# Side-chain replacements in a nanobody directed at a RidA family protein

The target is a RidA family protein from Flavobacteriaceae.

Target sequence: MKKLIYLLAISASLAMQSCKNNSESSTNNSDSTANAVNNKKKQIMEKRIINPWDYQDNFGYVQAVEIKNPQGTLYCAGQAALNAEGQPSSADMPGQLTQSLENLEIVIAKSGYNCKDIVRLNFYTTSVPELLACWKIFTDWAARHDVKQASTMLEVKGLFIESLKVEIEATVVK

Starting nanobody, numbered sequentially along the chain: QVQLVESGGGLVQAGGSLRLSCAASGSLSNIILMGWYRQAPGKQRELVAAILFDESLYYADSVKGRFTLSRDNAKNTVYLQMNSLKPEDTAVYYCNVLLKDEYWGQGTQVTVSS

Computed backbone of the complex, before any changes:
């Protein structure tokens, strides 16, 4: 117990030191080696995951996703358990979470994006306890699609339609 | 690696009580949820009661007011006190822990006779 508390305090100190040193080493290696006719240089999208801590790992999110030089950004509408005719499901939370993820896949694929390019997922739910009880549905889904995203989860009084239990809002960048 | 051992099941008369225990071995850092599921013959496994990562309690509507979940952190053990038992509570009860991976006990039979 006491050793764990000391380790957490040490980790916080190291994170602060890390932030100070990034500016000095990055400028010498990229643009100073450019060749004479380097106007052909393609801008390459860069994606960086930033986790100062690891407590988020079991919940299946990351603390930040940094994107440089994106080629496209997709803002998805919130996806919930609606069928193709827009009718709400009466399923329980596991059923609604499953259908919401399937609907999100359809929207992303139809847009010419891939789920692995998801950078942010916001979860809005009428019950955090019920959602967390079936959270493995999401973490298995995220592992299958190689999703590493920033997230927010909020418990709300209700969703757009009263019978809905979870809604997932995605931002995708390629 | 996490191993879960349930105990406390058995045969009990309707209206009676049982106390289930689930002892966990291994590291339980950063749990999402720890609790109890049950599965009656021919039915899907359903969540009965759980302690969440913030120590808040969840109970299924069918057991609310009759079942009480508690935790002894020193022993890495959760208890399910089941009161006012009904024949409909007859099932195999499984302890569950969700971390990054999901872990299950082997189950303990609860049978409630009328």
């Amino acid at each position: 117990m006491k050793k764990l508390i000391y380790l957490l305090a040490i980790s916080a100190s190291l994170a602060m030191q890390s932030c100070k040193n990034n500016s000095e080493s990055s400028t010498n290696n990229s643009d100073s080696t450019a060749n004479a006719v380097n106007n052909k240089k393609k801008q390459i999208m860069e994606k960086r995951i930033i986790n100062p801590w690891d407590y988020q790992d079991n919940f299946g999110y990351v603390q930040a996703v940094e994107i440089k030089n994106p080629q496209g950004t997709l803002y998805c509408a919130g996806q919930a358990a609606l069928n193709a005719e827009g009718q709400p499901s009466s399923a329980d939370m596991p059923g609604q979470l499953t259908q919401s993820l399937e609907n999100l896949e359809i929207v992303i694929a139809k847009s010419g994006y891939n789920c692995k390019d998801i950078v942010r997922l916001n979860f809005y739910t009428t019950s955090v306890p019920e959602l967390l009880a079936c959270w493995k549905i999401f973490t298995d889904w995220a592992a299958r699609h190689d999703v590493k995203q920033a997230s927010t989860m909020l418990e709300v009084k209700g969703l757009f339609i009263e019978s809905l239990k979870v809604e997932i809002e995605a931002t995708v960048v390629k | 690696q996490v191993q879960l051992v349930e105990s406390g099941g058995g045969l009990v008369q309707a209206g009676g009580s049982l106390r289930l225990s689930c002892a966990a071995s291994g590291s339980l850092s950063n749990i999402i949820l720890m609790g109890w599921y049950r599965q009656a013959p021919g039915k899907q496994r359903e969540l009965v009661a759980a302690i969440l990562f913030d120590e808040s309690l969840y109970y299924a509507d069918s057991v609310k007011g009759r079942f009480t979940l508690s935790r002894d952190n020193a022993k890495n053990t959760v208890y399910l006190q089941m009161n006012s038992l009904k024949p409909e509570d007859t099932a195999v009860y499984y302890c569950n822990v969700l971390l990054k991976d999901e872990y299950w006990g082997q189950g303990t039979q609860v049978t409630v006779s009328s």

All structures and effects on binding described here come from computational prediction, and none from laboratory measurement.

## 1. Asn30Leu/Lys100Trp

The first candidate alters binder Asn30 in CDR1 and Lys100 in CDR3. Each makes a backbone hydrogen bond with the target's Asn58, and Lys100 also rests against that residue. The predicted result is a large regression from the parent sequence, which at this stage is the starting design.

The variant cannot be placed reliably on the target. Two hydrophobic side chains may be ill suited to the surroundings of a polar amide, although their effects cannot be separated.

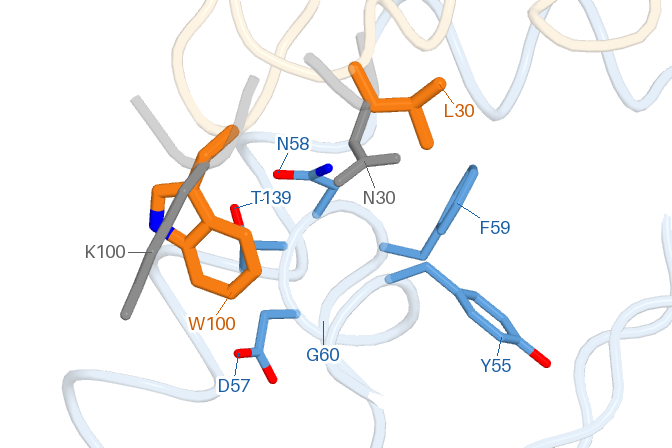
Asn30Leu and Lys100Trp near target Asn58 and Phe59, with old side chains in gray, new ones in orange and target residues in blue. These views use one predicted model apiece and draw its polar contacts as dashes; a bond that most other predictions lack is treated as absent in the text.

## 2. Leu98Ile/Leu99Gly

In the binder's CDR3, Leu98 lies against target Lys136, while Leu99 only grazes target Asn58. Together, the replacements are predicted to leave the nanobody binding more tightly, and this candidate becomes the parent sequence.

Ile98 meets target Ala133, and Gly99 stays at the fringe of Asn58. The nanobody also shifts, bringing its Leu33 against target Leu132 and its Leu47 against target Pro129. This added nonpolar contact may explain the gain, but neither replacement can be credited alone.

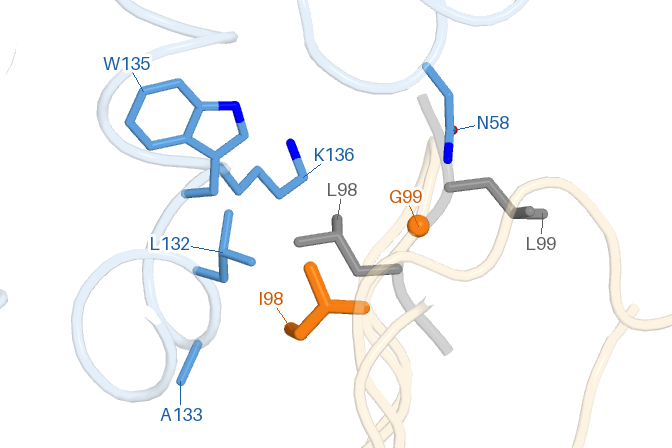
Leu98Ile and Leu99Gly with target Asn58, Leu132, Ala133, Trp135 and Lys136.

## 3. Asn30Tyr/Tyr58Gln

Binder Asn30 touches target Asn58 and shares a backbone hydrogen bond with it, while the binder's Tyr58, in CDR2, covers target Pro129. The Asn30Tyr/Tyr58Gln variant is expected to bind far more weakly than the parent sequence.

No dependable binding geometry emerges. Aromatic rings stack well on proline, an interaction that glutamine cannot reproduce, but added bulk at position 30 could equally be responsible.

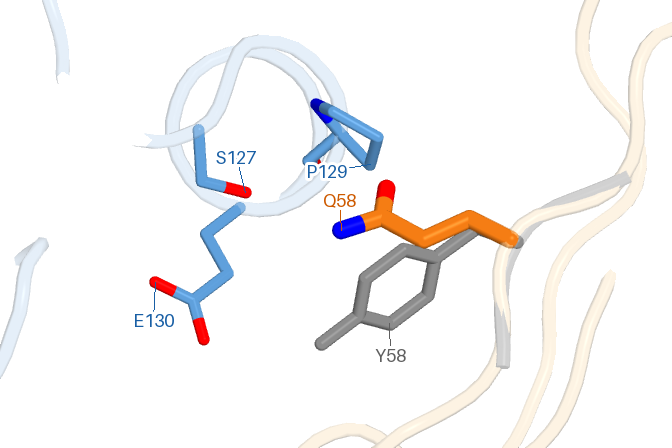
Tyr58Gln beside target Ser127, Pro129 and Glu130, with the variant laid onto the earlier design's pose.

## 4. Leu33Ala/Tyr58Lys

This candidate replaces the binder's CDR1 residue Leu33, which contacts target Leu132 and Ala133, along with Tyr58, the partner of target Pro129. The prediction places it far behind the parent sequence.

Its position on the target is uncertain. Lysine could in principle pair with the nearby target Glu130, but any such benefit seems too small to offset losing both an aromatic ring and most of a leucine side chain.

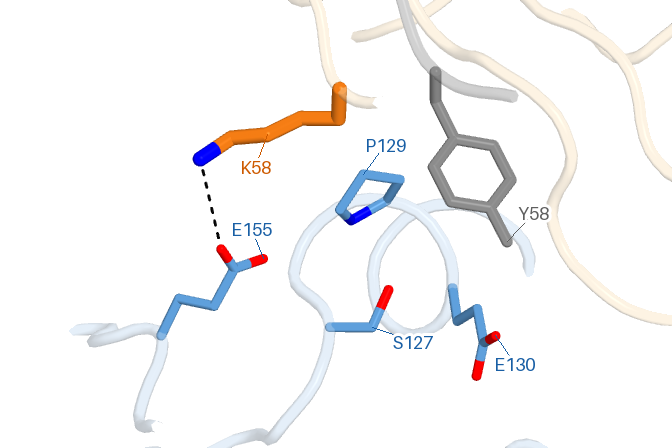
Tyr58Lys with target Ser127, Pro129 and Glu130.

## 5. Met34Glu/Ile98Leu

Binder Met34, in CDR1, has no persistent contact with the target, whereas Ile98, here returned to leucine, sits against target Ala133. The pair is predicted to tighten binding, and both replacements are carried forward.

Glu34 likewise makes no lasting contact, and Leu98 brushes target Leu132, Ala133, Trp135 and Lys136. Elsewhere, binder Tyr58 gains contact with target Glu130, and binder Lys100 gains a backbone hydrogen bond with target Asn58, while binder Leu47 leaves Pro129. The benefit may therefore be indirect, since the contacts at the replaced positions do not explain it.

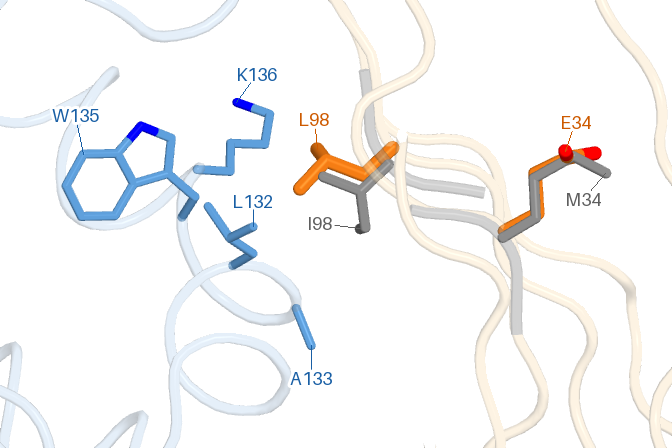
Met34Glu and Ile98Leu, with target Leu132, Ala133, Trp135 and Lys136 drawn.

## 6. Tyr58Ile

Binder Tyr58 now lies against target Pro129 and Glu130 and forms a hydrogen bond with the latter. The Tyr58Ile variant is expected to show much weaker binding than the parent sequence.

Isoleucine keeps the Pro129 contact but loses Glu130. Binder Leu98 gains target Lys136, while binder Leu47 parts from target Ala133 and binder Lys100 loses its bond with target Asn58. Hydrophobicity alone seems insufficient at position 58, where tyrosine offers both a flat ring for the proline and a hydroxyl for the carboxylate.

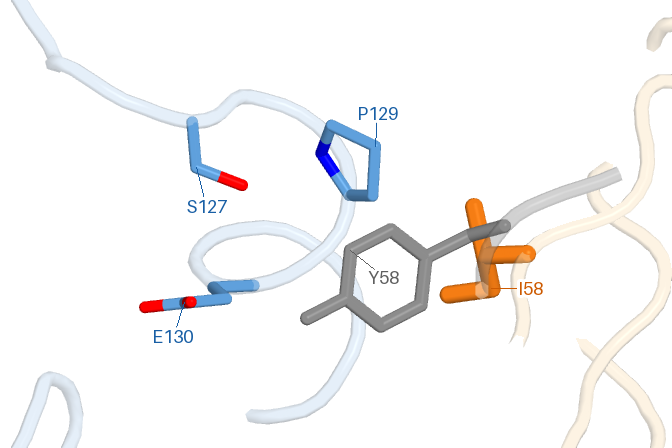
Tyr58Ile next to target Ser127, Pro129 and Glu130.

## 7. Leu33Ile

In the current parent sequence, the only firm partner of binder Leu33 is target Ala133. Replacement by isoleucine is a predicted improvement, and this candidate becomes the new parent sequence.

Ile33 reaches target Pro129, Leu132 and Ala133, which cluster on one face of a helix. Binder Leu98 also settles against target Trp135, although binder Lys100 gives up its backbone hydrogen bond with target Asn58. Because the two isomers have the same size, the gain probably reflects shape: branching closer to the backbone appears to fit this nonpolar surface better.

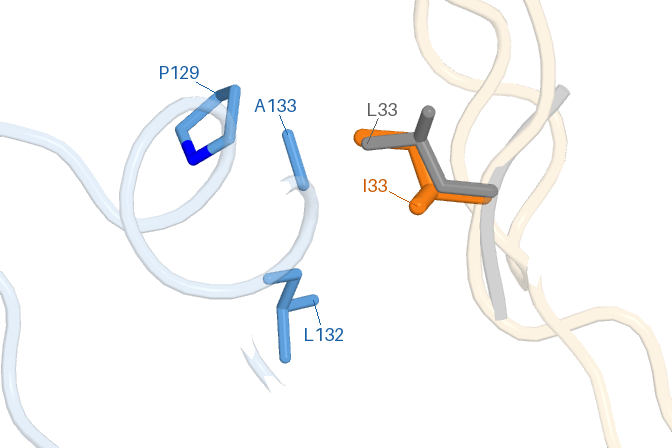
Leu33Ile with target Pro129, Leu132 and Ala133, with the old binder laid onto the new pose.

## 8. Ile32Pro/Leu52Phe

Binder Ile32, in CDR1, bridges target Asn58, Phe59 and Leu132, and binder Leu52, in CDR2, touches target Pro129. In the prediction, these replacements leave the nanobody binding far less tightly.

The complex has no well-defined arrangement. Proline restricts the backbone and removes its amide hydrogen, which may distort CDR1, while phenylalanine may crowd Pro129. Either could account for the loss.

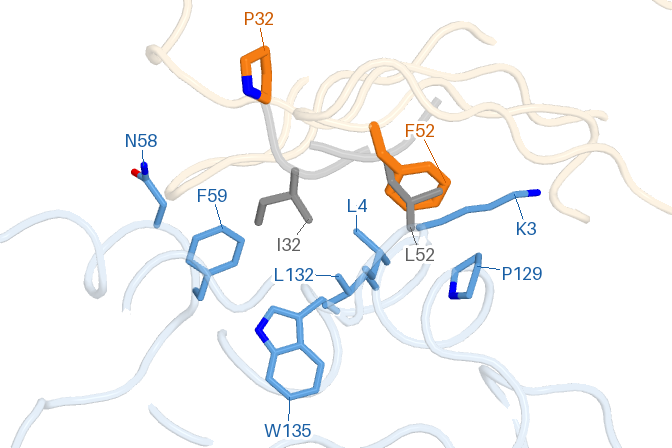
Ile32Pro and Leu52Phe among target Asn58, Phe59, Pro129, Leu132 and Trp135.

## 9. Phe53His/Gly99Arg

The binder's CDR2 residue Phe53 lies against target Phe59 and Leu132, whereas Gly99 makes only glancing contact with target Asn58. The Phe53His/Gly99Arg variant is expected to bind more weakly than the parent sequence.

His53 retains Phe59 but no longer reaches Leu132, and Arg99 remains peripheral. A smaller, more polar ring in a hydrophobic site is the likelier cause, though the arginine may contribute.

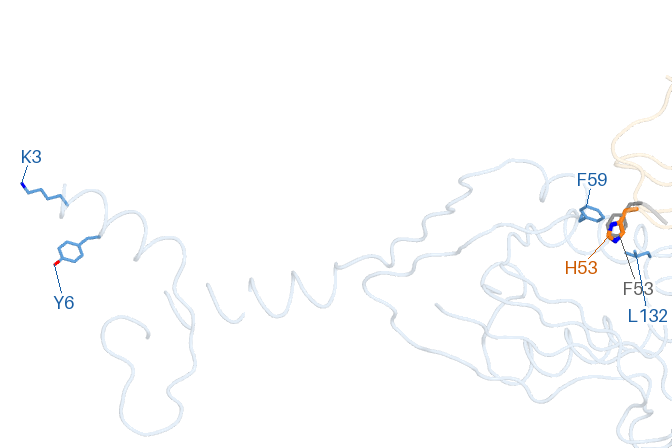
Phe53His with target Lys3, Tyr6, Phe59 and Leu132.

## 10. Phe53Met

Here binder Phe53, the partner of target Phe59 and Leu132, is replaced on its own. The computed outcome is a large step back from the parent sequence.

Like histidine, methionine keeps Phe59 and loses Leu132; binder Ile32 also loses contact with target Asn58. Methionine is hydrophobic, so the result suggests that the breadth and rigidity of the phenyl ring matter for spanning both target residues.

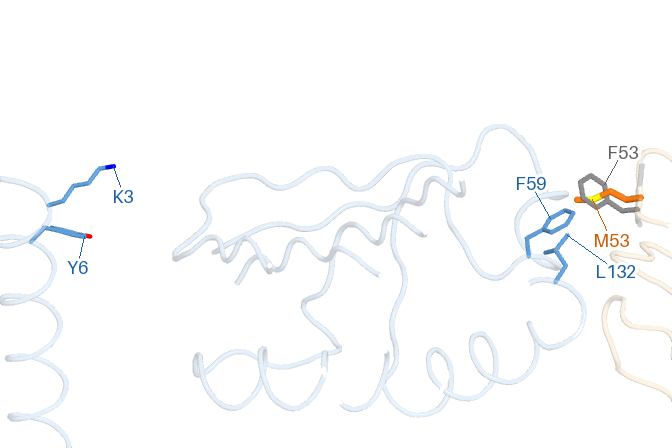
Phe53Met beside target Phe59 and Leu132, with Lys3 and Tyr6 also drawn.

## 11. Phe53Asp/Asp54Tyr

This candidate exchanges the order of aromatic and acidic residues in the binder's CDR2, where Phe53 contacts target Phe59 and Leu132 and Asp54 has no regular partner on the target. The exchange is predicted to loosen binding greatly.

No reliable docking arrangement is found. A carboxylate is costly to bury against nonpolar side chains, and a ring one position along presumably cannot stand in for Phe53.

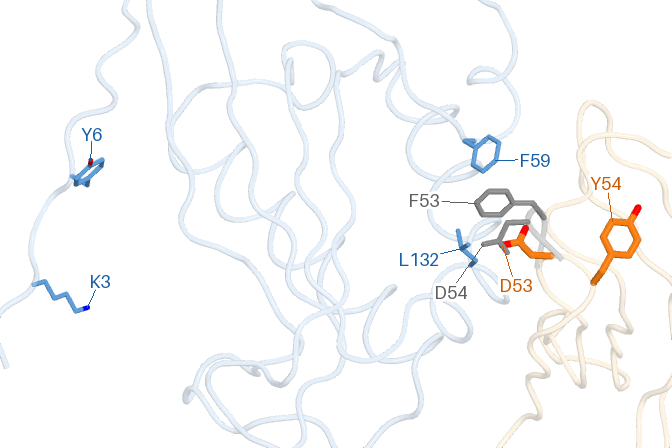
Phe53Asp and Asp54Tyr near target Lys3, Tyr6, Phe59 and Leu132.

## 12. Phe53Asp/Tyr58Trp

Two aromatic residues of the binder change together: Phe53, which meets target Phe59 and Leu132, and Tyr58, which covers target Pro129 and hydrogen-bonds to Glu130. The variant is expected to show far weaker binding than the parent sequence.

Its placement is again unresolved. Aspartate at position 53 also appears in the previous candidate and may be enough to cause the loss, so little can be concluded about tryptophan at 58.

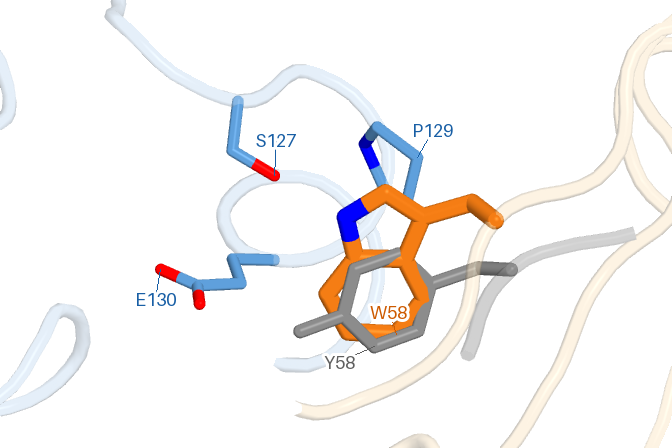
Tyr58Trp with target Ser127, Pro129 and Glu130.

## 13. Gly99Ser

Binder Gly99 sits at the edge of the interface, just within reach of target Asn58. With serine, predicted binding is essentially unchanged, and the parent sequence retains glycine.

Ser99 makes the same marginal contact. The position appears to tolerate a small side chain, which suggests that the unusual backbone freedom of glycine is not required.

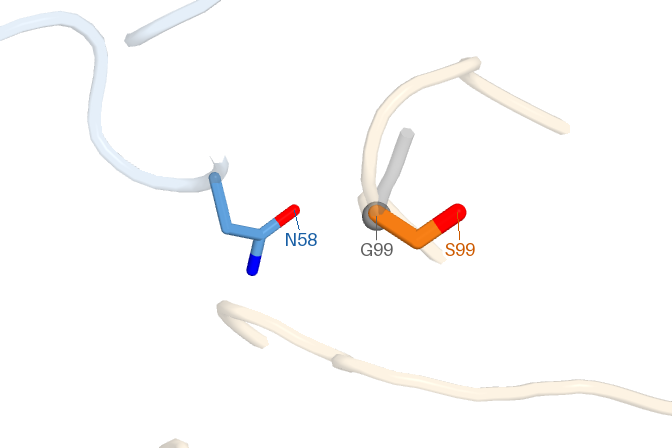
Gly99Ser beside target Asn58.

## 14. Ile32Phe

Binder Ile32 fits among target Asn58, Phe59 and Leu132. Enlarging it to phenylalanine is predicted to leave the nanobody binding much less tightly.

The variant has no trustworthy position on the target, so its contacts cannot be assessed. A rigid ring may simply not fit the space that a compact, branched side chain occupies.

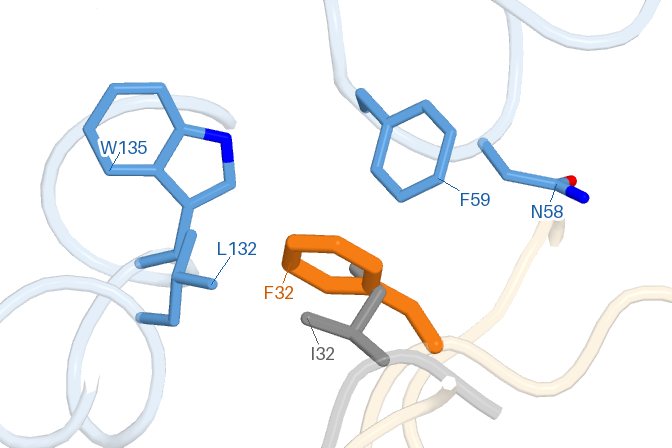
Ile32Phe among target Asn58, Phe59, Leu132 and Trp135.

## 15. Phe53Gly/Asp54Asn

This candidate removes the side chain of binder Phe53, which lies against target Phe59 and Leu132, and neutralizes Asp54, which lacks a consistent target contact. Far weaker binding than that of the parent sequence is expected.

The complex cannot be modelled with confidence. Loss of the ring is the probable cause, in keeping with the other replacements at position 53, although Asp54Asn is not examined alone.

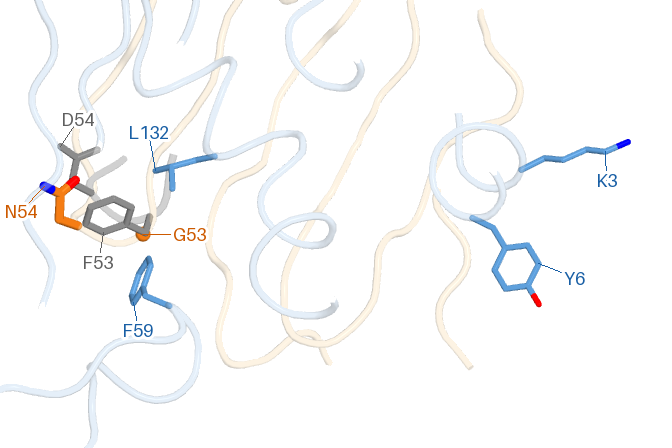
Phe53Gly and Asp54Asn with target Lys3, Tyr6, Phe59 and Leu132.

## 16. Ile32Met/Leu98Gln

Binder Ile32 touches target Asn58, Phe59 and Leu132, and binder Leu98 rests against target Trp135. The double replacement is a large predicted regression from the parent sequence.

Met32 keeps Phe59 and Leu132 but trades Asn58 for Trp135. Gln98 leaves Trp135 and forms a hydrogen bond with the backbone of target Ala133, while binder Asn30 exchanges its backbone bond with Asn58 for a side-chain one. The new polar interactions apparently do not compensate for the altered packing, though the loss cannot be assigned to either replacement.

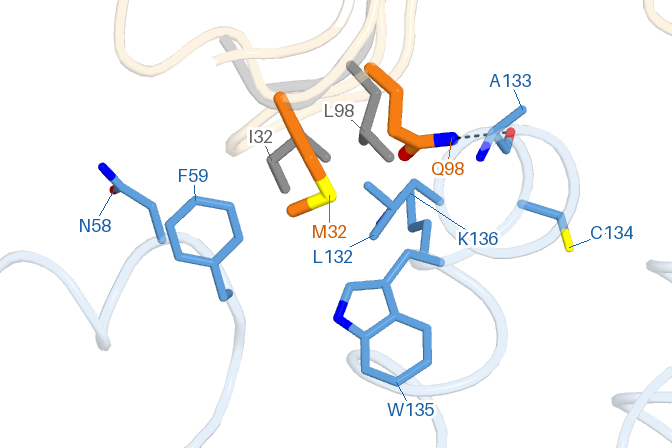
Ile32Met and Leu98Gln with target Asn58, Phe59, Leu132, Ala133, Trp135 and Lys136.

## 17. Ile32Tyr

Binder Ile32, in contact with target Asn58, Phe59 and Leu132, is here replaced by tyrosine alone. In the prediction, the nanobody binds far less tightly.

Tyr32 retains Asn58 and Phe59 and reaches target Trp135, but loses Leu132. Taken with the proline, phenylalanine and methionine variants, this suggests that the site depends on the particular shape of isoleucine and does not reward extra bulk.

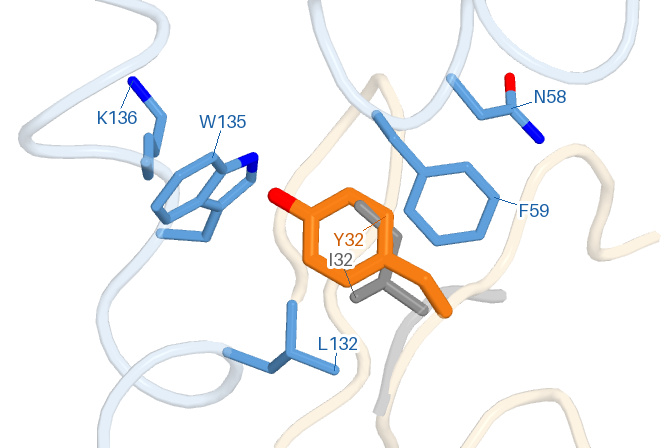
Ile32Tyr with target Asn58, Phe59, Leu132, Trp135 and Lys136.

## The resulting design

The best design is candidate 7, which carries Leu33Ile/Met34Glu/Leu99Gly relative to the start, position 98 having returned to leucine. Its interface is modelled with confidence, and its predicted binding is far stronger than that of the starting nanobody.

Final sequence: QVQLVESGGGLVQAGGSLRLSCAASGSLSNIIIEGWYRQAPGKQRELVAAILFDESLYYADSVKGRFTLSRDNAKNTVYLQMNSLKPEDTAVYYCNVLGKDEYWGQGTQVTVSS

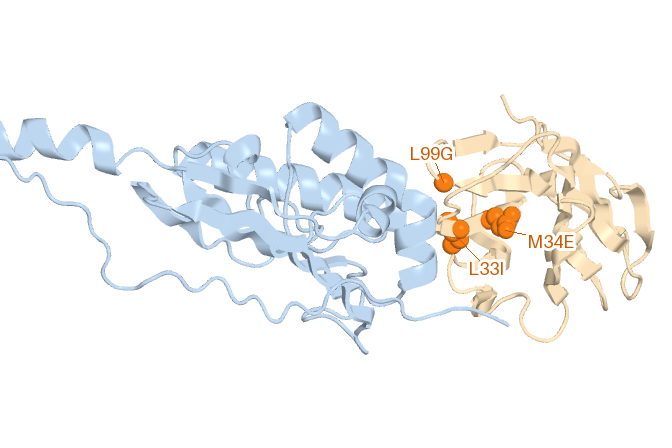
The whole final complex, with the target in pale blue, the binder in pale orange and the side chains that differ from the start as orange spheres.

## What the target asks of a binder

The predictions favor close-fitting hydrophobic side chains over the helical surface formed by target Phe59, Pro129, Leu132 and Ala133. In the binder, this means isoleucine at 32 to join Asn58, Phe59 and Leu132, and isoleucine at 33 to cover Pro129, Leu132 and Ala133. Phenylalanine is preferred at 53 to span Phe59 and Leu132, and tyrosine at 58 to rest on Pro129 while hydrogen-bonding to Glu130.

Further modelled contacts support this core, although none is tested in isolation. Binder Leu52 meets target Pro129, Leu98 meets Trp135, and Glu102 meets Lys136. Binder Asn30 makes a backbone hydrogen bond with target Asn58, and framework Tyr37 bonds to the backbone of target Ala133. Binder position 99 accepts glycine or serine, and Glu34 is retained without a demonstrated role of its own.

The predictions disfavor aromatic rings at binder position 32, methionine in place of Phe53 and isoleucine in place of Tyr58. On the weaker evidence of paired replacements, they also argue against polar or very small residues at 53, glutamine or lysine at 58, and a shortened side chain at 33. On this surface, the predictions favor matching shape over simply adding size or hydrophobicity.